Interviewer: The starting design is a nanobody against a bacterial PemK family transcriptional regulator.

Target sequence: MRRGEVWWANLPAPMGKRPVVLLSRDEAYPIRSAITVAEVTTRVRGIPVEVPLGPEDGLPKKCVVNLDTIATIRKELLIERIALLRREKIEQINNSIKFALALP

Starting design: QVQLQESGGGLVQAGGSLRLSCTTSGFTLSDYMLSWFRQAPGEEREFVGRIIAANGSTRYADSVKGRFTISRDNAKNTFYLQMNSLKTEDTAVYYCAAWGLSDSERYWGQGTQVTVSS

With residues numbered sequentially along each chain, rather than by an antibody scheme, how does it sit?

Designer: Every structure here is predicted, and the binding outcomes are computed from those interfaces rather than measured. In the binder's CDR1, D31 lies against target K61 and M33 against target P60. In CDR2, I52, A54 and N55 gather around target P55. In CDR3, W99 meets target W8, D103 and R106 reach target K17, and L101 rests on a patch that includes target P19 and C63.

Interviewer: Each round starts from the best design so far, the parent sequence. If the binder carried L101F, would its binding get stronger?

Designer: Yes, it is predicted to get stronger. The leucine contacts target P19, T42, P60, K61 and C63. Phenylalanine gives up K61 but adds the strand residues V40 and T41, so its broad ring probably covers this patch better. Binder W99 also gains target P19, P60 and I82, although binder D103 and R106 lose their contacts with target K17. L101F enters the parent sequence.

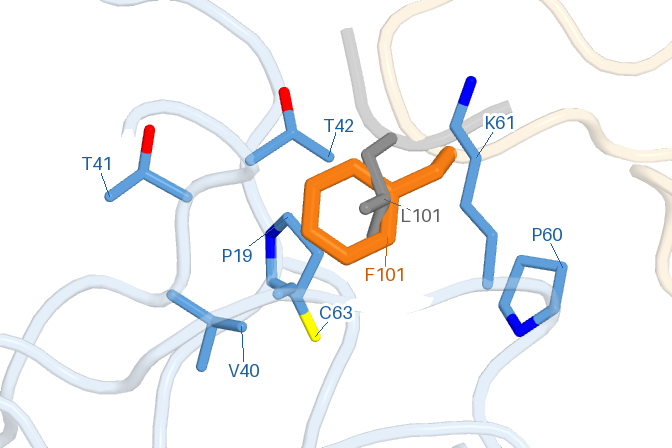
L101F, with the old side chain gray, the new one orange, and target P19, V40, T41, T42, P60, K61 and C63 blue. In every panel, a dashed line is a polar contact in that particular model; only those that persist from model to model count as bonds in the text.

Interviewer: Would N55K disrupt binding to the target?

Designer: Yes, predicted binding is severely disrupted. In CDR2, the asparagine rests against target P55 and hydrogen-bonds to its backbone. A long, charged lysine may be unable to reproduce that geometry, but the variant cannot be placed reliably, so its contacts are unknown.

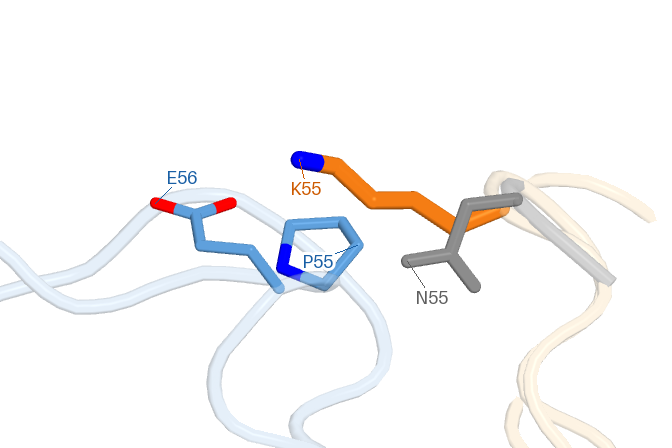
N55K laid onto the parent's pose, beside target P55 and E56.

Interviewer: Does the I52M variant represent an improvement in binding?

Designer: No, a large predicted regression. This CDR2 isoleucine sits against target P55, G58 and L59, where a helix gives way to a loop. The variant has no dependable pose. Since methionine is also hydrophobic, the compact, branched shape of isoleucine may be what matters.

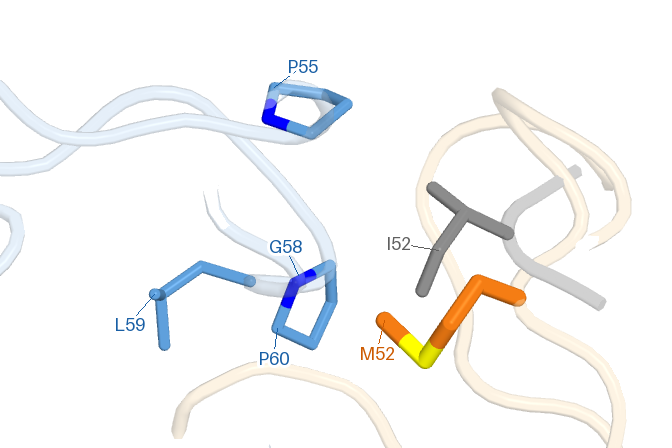
I52M with target P55, G58, L59 and P60.

Interviewer: How does A54V/N55S/S102T look for binding?

Designer: Poor; modelled binding deteriorates sharply. In the parent, A54 and N55 both contact target P55, while S102 in CDR3 has no steady partner. Serine might be too short to keep the asparagine's hydrogen bond, but with three mutations and an uncertain pose, none can be singled out.

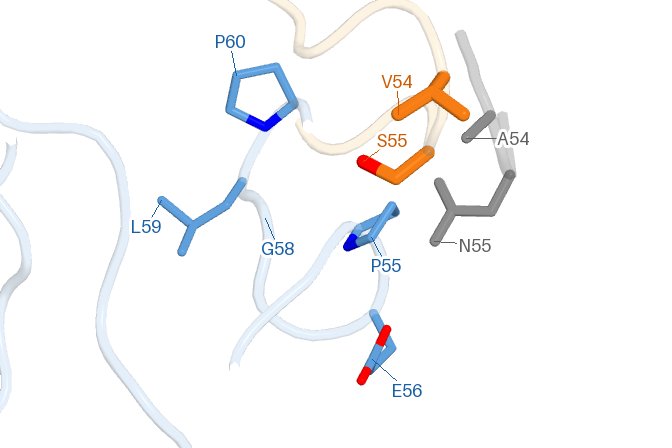
A54V/N55S with target P55, E56, G58, L59 and P60.

Interviewer: If the binder carried D31F/R50L/G100N, would it bind more strongly?

Designer: No, it is expected to weaken greatly instead. All three positions only graze a target loop: D31 at P60 and K61, R50 at G58, and G100 at K61. The mutations remove two charges and a flexible glycine, which might reshape the binder's loops. No reliable pose emerges, and those light contacts do not explain the loss.

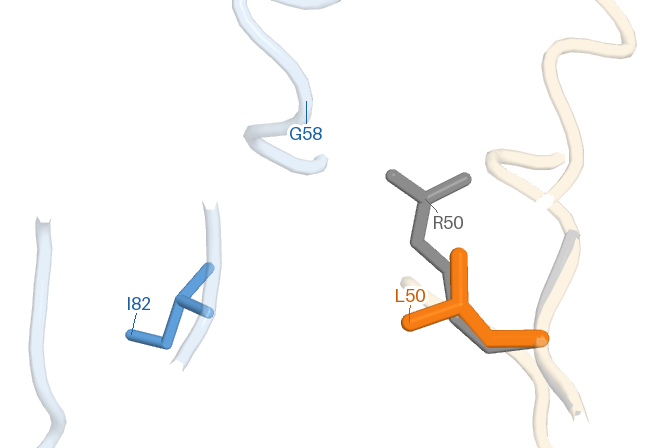
R50L laid onto the parent's pose, with target G58 and I82.

Interviewer: Would R50H/F101H/R106Y disrupt binding?

Designer: Yes, the prediction is a major disruption. Binder R50 only brushes target G58, but histidine at 101 makes a well-packed ring smaller and more polar, and tyrosine at 106 cannot keep the arginine's salt bridge with target E80. Either could hurt, though the variant's placement is too uncertain to tell. The parent sequence still carries only L101F.

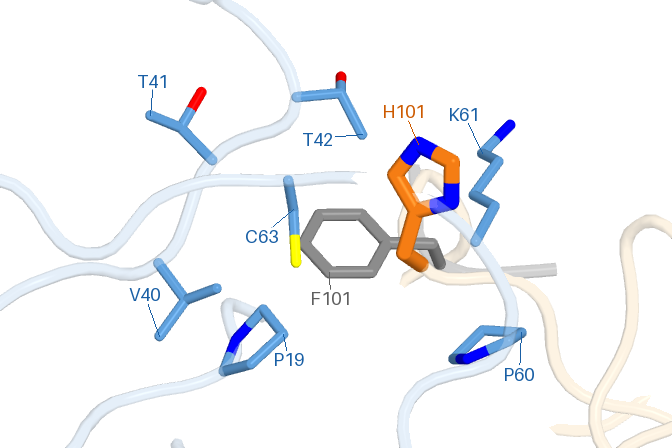
F101H laid onto the parent's pose, with target P19, V40, T41, T42, P60, K61 and C63.

Interviewer: Does R59D/W99M/D103Y represent an improvement?

Designer: Yes, a predicted improvement. Binder D103 has no steady contact, whereas tyrosine lies against target W8, K17, I79 and E80 and makes a backbone-to-backbone hydrogen bond with K17. Binder W99 contacts target W8, P19, P60 and I82, while methionine only skims P60. R59D removes a positive charge near target R81 without finding a partner.

Elsewhere, binder F101 leaves target P60 and gains a backbone hydrogen bond to target W8, which binder M33 now touches too. CDR3 seems to resettle against the target's strands, though this round cannot apportion credit. All three mutations are carried forward.

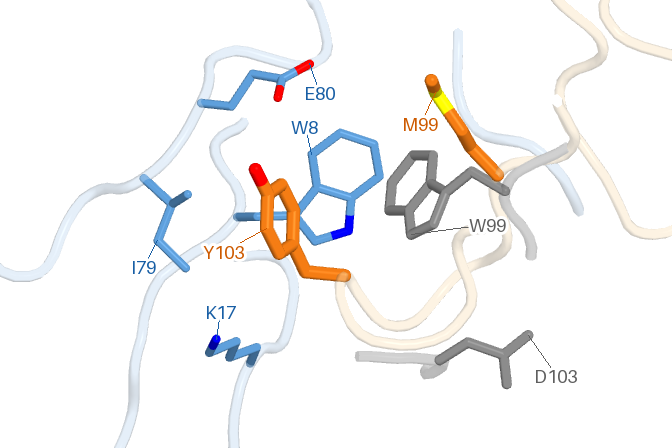
D103Y/W99M, with the old binder laid onto the new pose, beside target W8, K17, I79 and E80.

Interviewer: How does the reversal M99W look for binding?

Designer: Poor; computed binding falls steeply. Methionine lightly touches target P60, and tryptophan adds only a glancing contact with E80. Meanwhile, binder F101 loses its hydrogen bond to target W8, binder S102 loses one to the backbone of target K17, and binder M33 leaves W8. With Y103 present, the bulky ring probably keeps CDR3 from seating closely. M99 stays.

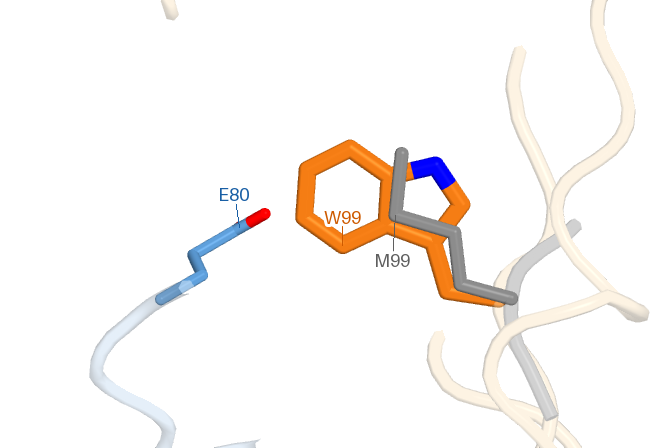
M99W with target E80.

Interviewer: If the binder carried N55Y, would binding get stronger?

Designer: No, it is predicted to become much weaker, and no trustworthy pose emerges. Tyrosine, like lysine, is larger than asparagine and lacks its amide. Together, the two results suggest that the spot beside target P55 suits a compact hydrogen-bond donor.

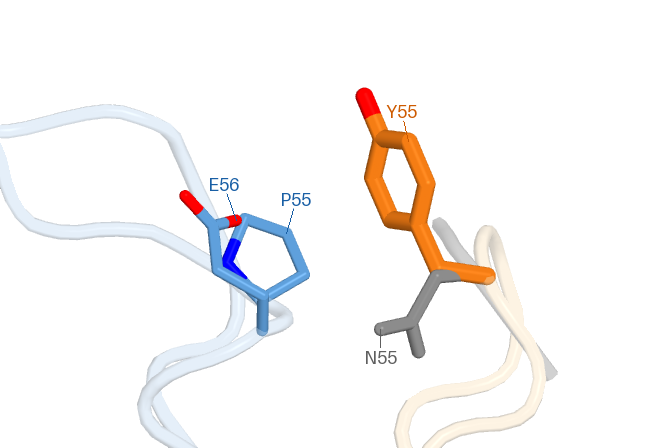
N55Y with target P55 and E56.

Interviewer: Would Y103Q disrupt binding?

Designer: Yes, modelled binding is badly disrupted. The tyrosine's contacts with target W8, K17, I79 and E80 dwindle to a light touch on K17, and the backbone pairing disappears. Binder F101 slips from target T41 toward P60 and K61, losing its hydrogen bond to W8. The aromatic ring seems to anchor the loop in a way that flexible, polar glutamine cannot.

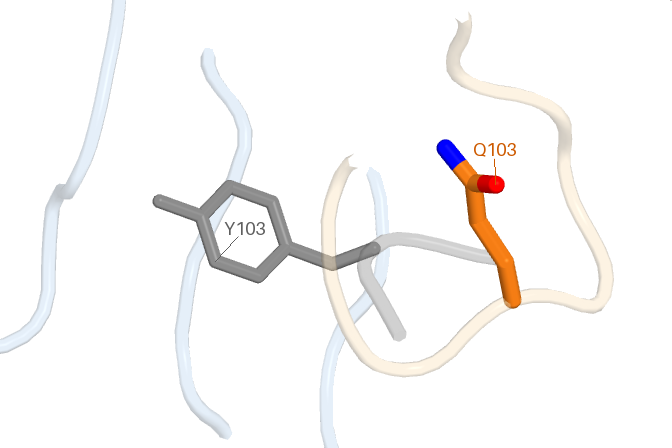
Y103Q, with the old binder laid onto the new pose and no target residue close enough to draw.

Interviewer: Does the reversal D59R represent an improvement?

Designer: Yes, a computed improvement, though the contacts don't explain it. Neither residue at this CDR2 position steadily touches the target, and binder M33 loses its contact with target W8. The aspartate is evidently not needed for the earlier gain, and R59 returns to the parent sequence.

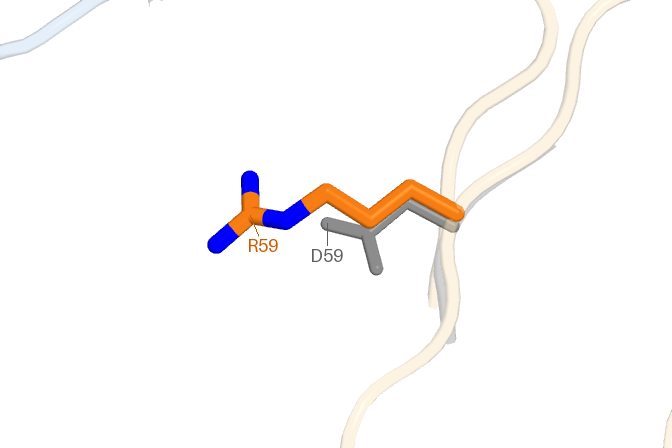
D59R, with no target residue close enough to draw.

Interviewer: With R59 restored, how does M99W look?

Designer: Poor; predicted binding again deteriorates sharply. Tryptophan only skims target P60 and E80, the hydrogen bonds from binder F101 and S102 to target W8 and K17 vanish, and binder D31 leaves target K61. The preference for methionine therefore holds with either charge at binder position 59.

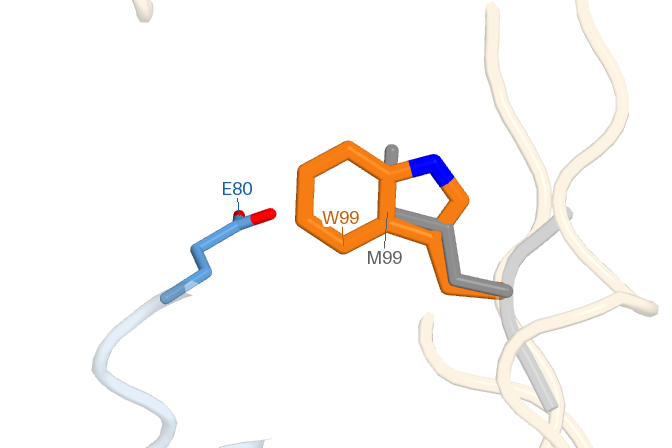
M99W beside target E80.

Interviewer: If the binder carried F101I, would it bind more strongly?

Designer: No, it is expected to weaken instead. Phenylalanine covers target R18, P19, V40, T41, T42 and C63. Isoleucine keeps P19 and the backbone hydrogen bond to W8, but otherwise shifts to the target loop at L59, P60 and K61. Binder S102 and Y103 both lose their hydrogen bonds to target K17. As with leucine, an aliphatic side chain seems to lack the ring's reach toward V40 and T41.

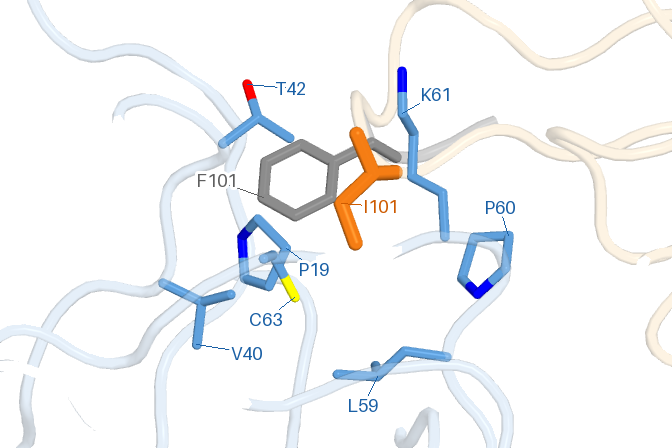
F101I with target P19, V40, T42, L59, P60, K61 and C63.

Interviewer: Would M99W/F101I/S102D disrupt binding?

Designer: Yes, predicted binding suffers heavily, with no reliable pose to inspect. Two of these mutations are already unfavorable alone. The third replaces a serine that hydrogen-bonds to the backbone of target K17, but its own effect cannot be separated.

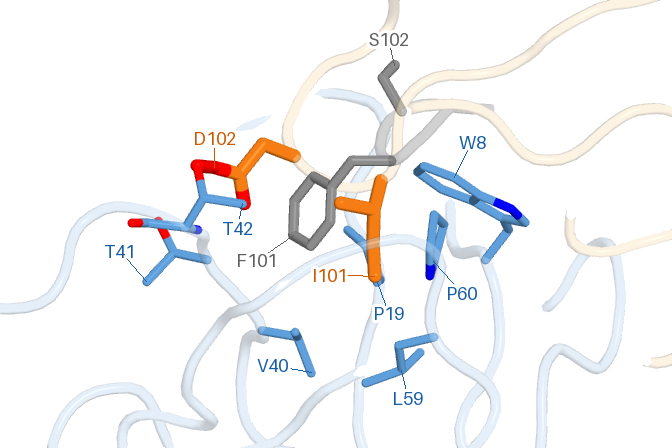
F101I/S102D with target W8, P19, V40, T41, T42, L59 and P60.

Interviewer: Does G100V represent an improvement?

Designer: No, a large regression in the prediction. This CDR3 glycine only brushes target W8 and P60, and the variant's placement is uncertain. Valine may crowd the loop or forbid a backbone shape that glycine allows, although the contacts cannot confirm either.

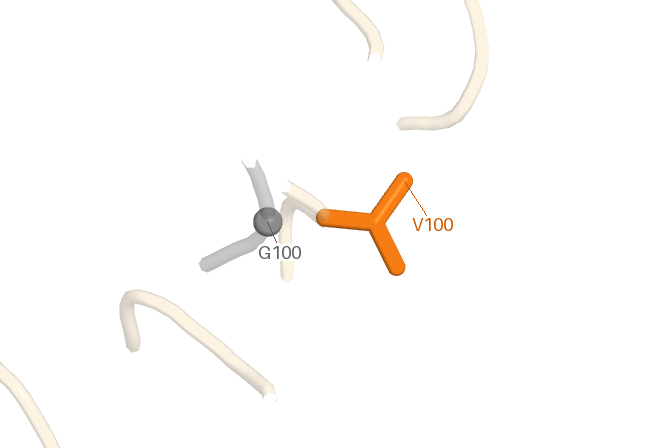
G100V, with no target residue close enough to draw.

Interviewer: How does F101I/S102D/Y103E look for binding?

Designer: Poor; computed binding drops a long way. Isoleucine misses target V40 and T41, lying toward P60 and K61. Aspartate trades the serine's hydrogen bond with target K17 for one with T42, and glutamate only grazes target W8 and K17. The new bond apparently cannot make up for losing both rings' packing and the hold on K17.

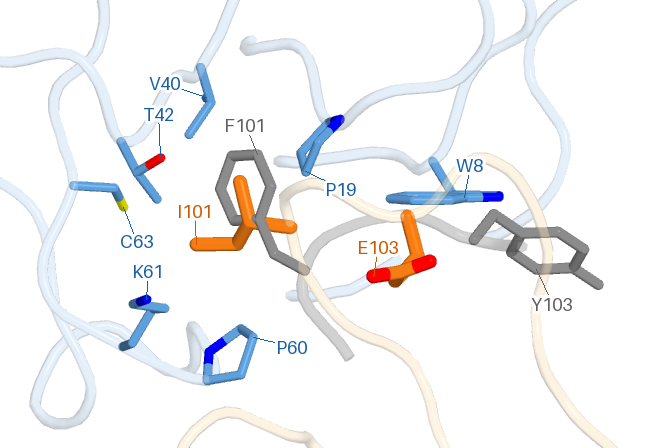
F101I/Y103E with target W8, P19, V40, T42, P60, K61 and C63.

Interviewer: If the binder carried I52Y, would binding get stronger?

Designer: No, it is predicted to weaken. Tyrosine keeps target P55 and G58 and exchanges P60 for L59. Binder D31 gains a salt bridge with target K61 and binder M33 reaches target W8, but binder A54 loses its packing on target P55, and N55 its hydrogen bond there. The larger side chain probably displaces its CDR2 neighbors, which fits the methionine result too.

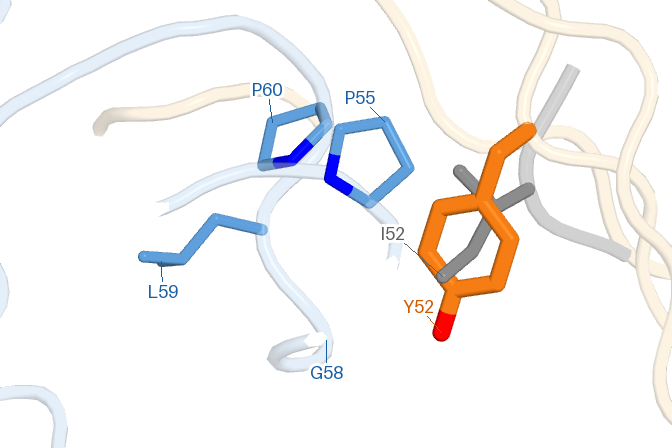
I52Y with target P55, G58, L59 and P60.

Interviewer: Would Y103E alone disrupt binding?

Designer: Yes, a severe disruption is predicted. Glutamate holds none of the tyrosine's contacts steadily, even with the positively charged target K17. Binder F101 again drifts from target T41 toward the L59 to K61 loop, and both it and S102 lose their hydrogen bonds. As with glutamine, the missing ring is the likely cause. The parent sequence is unchanged.

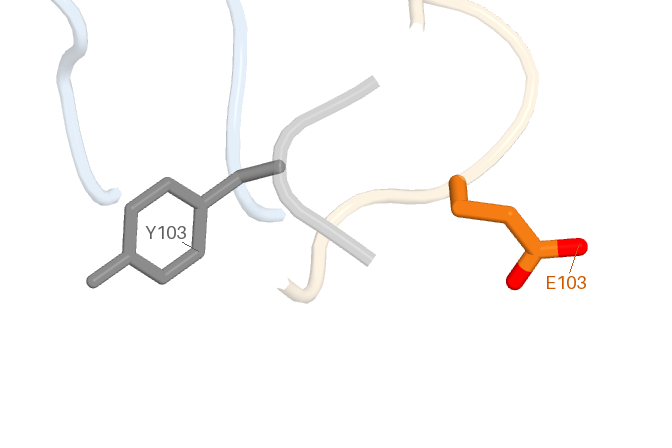
Y103E, with the old binder laid onto the new pose and no target residue close enough to draw.

Interviewer: Which design comes out best overall?

Designer: The starting nanobody with W99M/L101F/D103Y. Its predicted binding is far better than the start's, and its interface is modelled with confidence.

Final design: QVQLQESGGGLVQAGGSLRLSCTTSGFTLSDYMLSWFRQAPGEEREFVGRIIAANGSTRYADSVKGRFTISRDNAKNTFYLQMNSLKTEDTAVYYCAAMGFSYSERYWGQGTQVTVSS

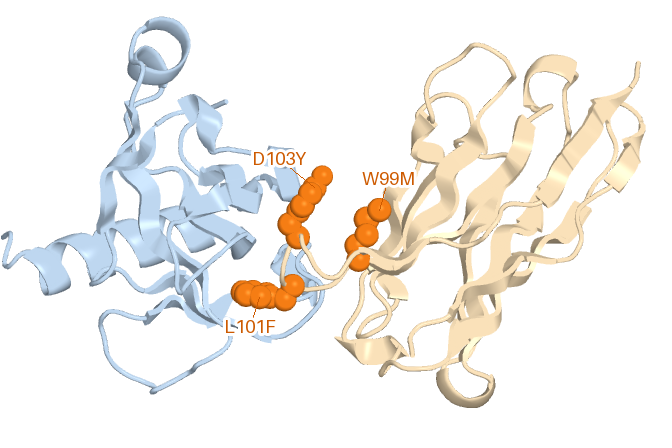
The whole final complex, with the target pale blue, the binder pale orange, and the W99M/L101F/D103Y side chains as orange spheres.

Interviewer: What does this target want from a binder?

Designer: The predictions favor two aromatic anchors in CDR3. Phenylalanine at 101 covers target R18, P19, V40 to T42 and C63, while tyrosine at 103 lies against target W8, K17, I79 and E80. Hydrogen bonds accompany them, from binder F101 to target W8 and from binder S102 and Y103 to the backbone of target K17, and binder R106 forms a salt bridge with target E80. Flexible methionine at 99 and glycine at 100 are favored despite touching little, probably because they let the anchors settle.

In CDR2, the predictions favor compact residues around target P55: branched isoleucine at 52 and a hydrogen-bonding asparagine at 55, with A54 packed alongside. They argue against longer or bulkier side chains at 52 and 55, valine at 100, leucine or isoleucine at 101, glutamine or glutamate at 103, and tryptophan at 99 once both aromatic anchors are in place.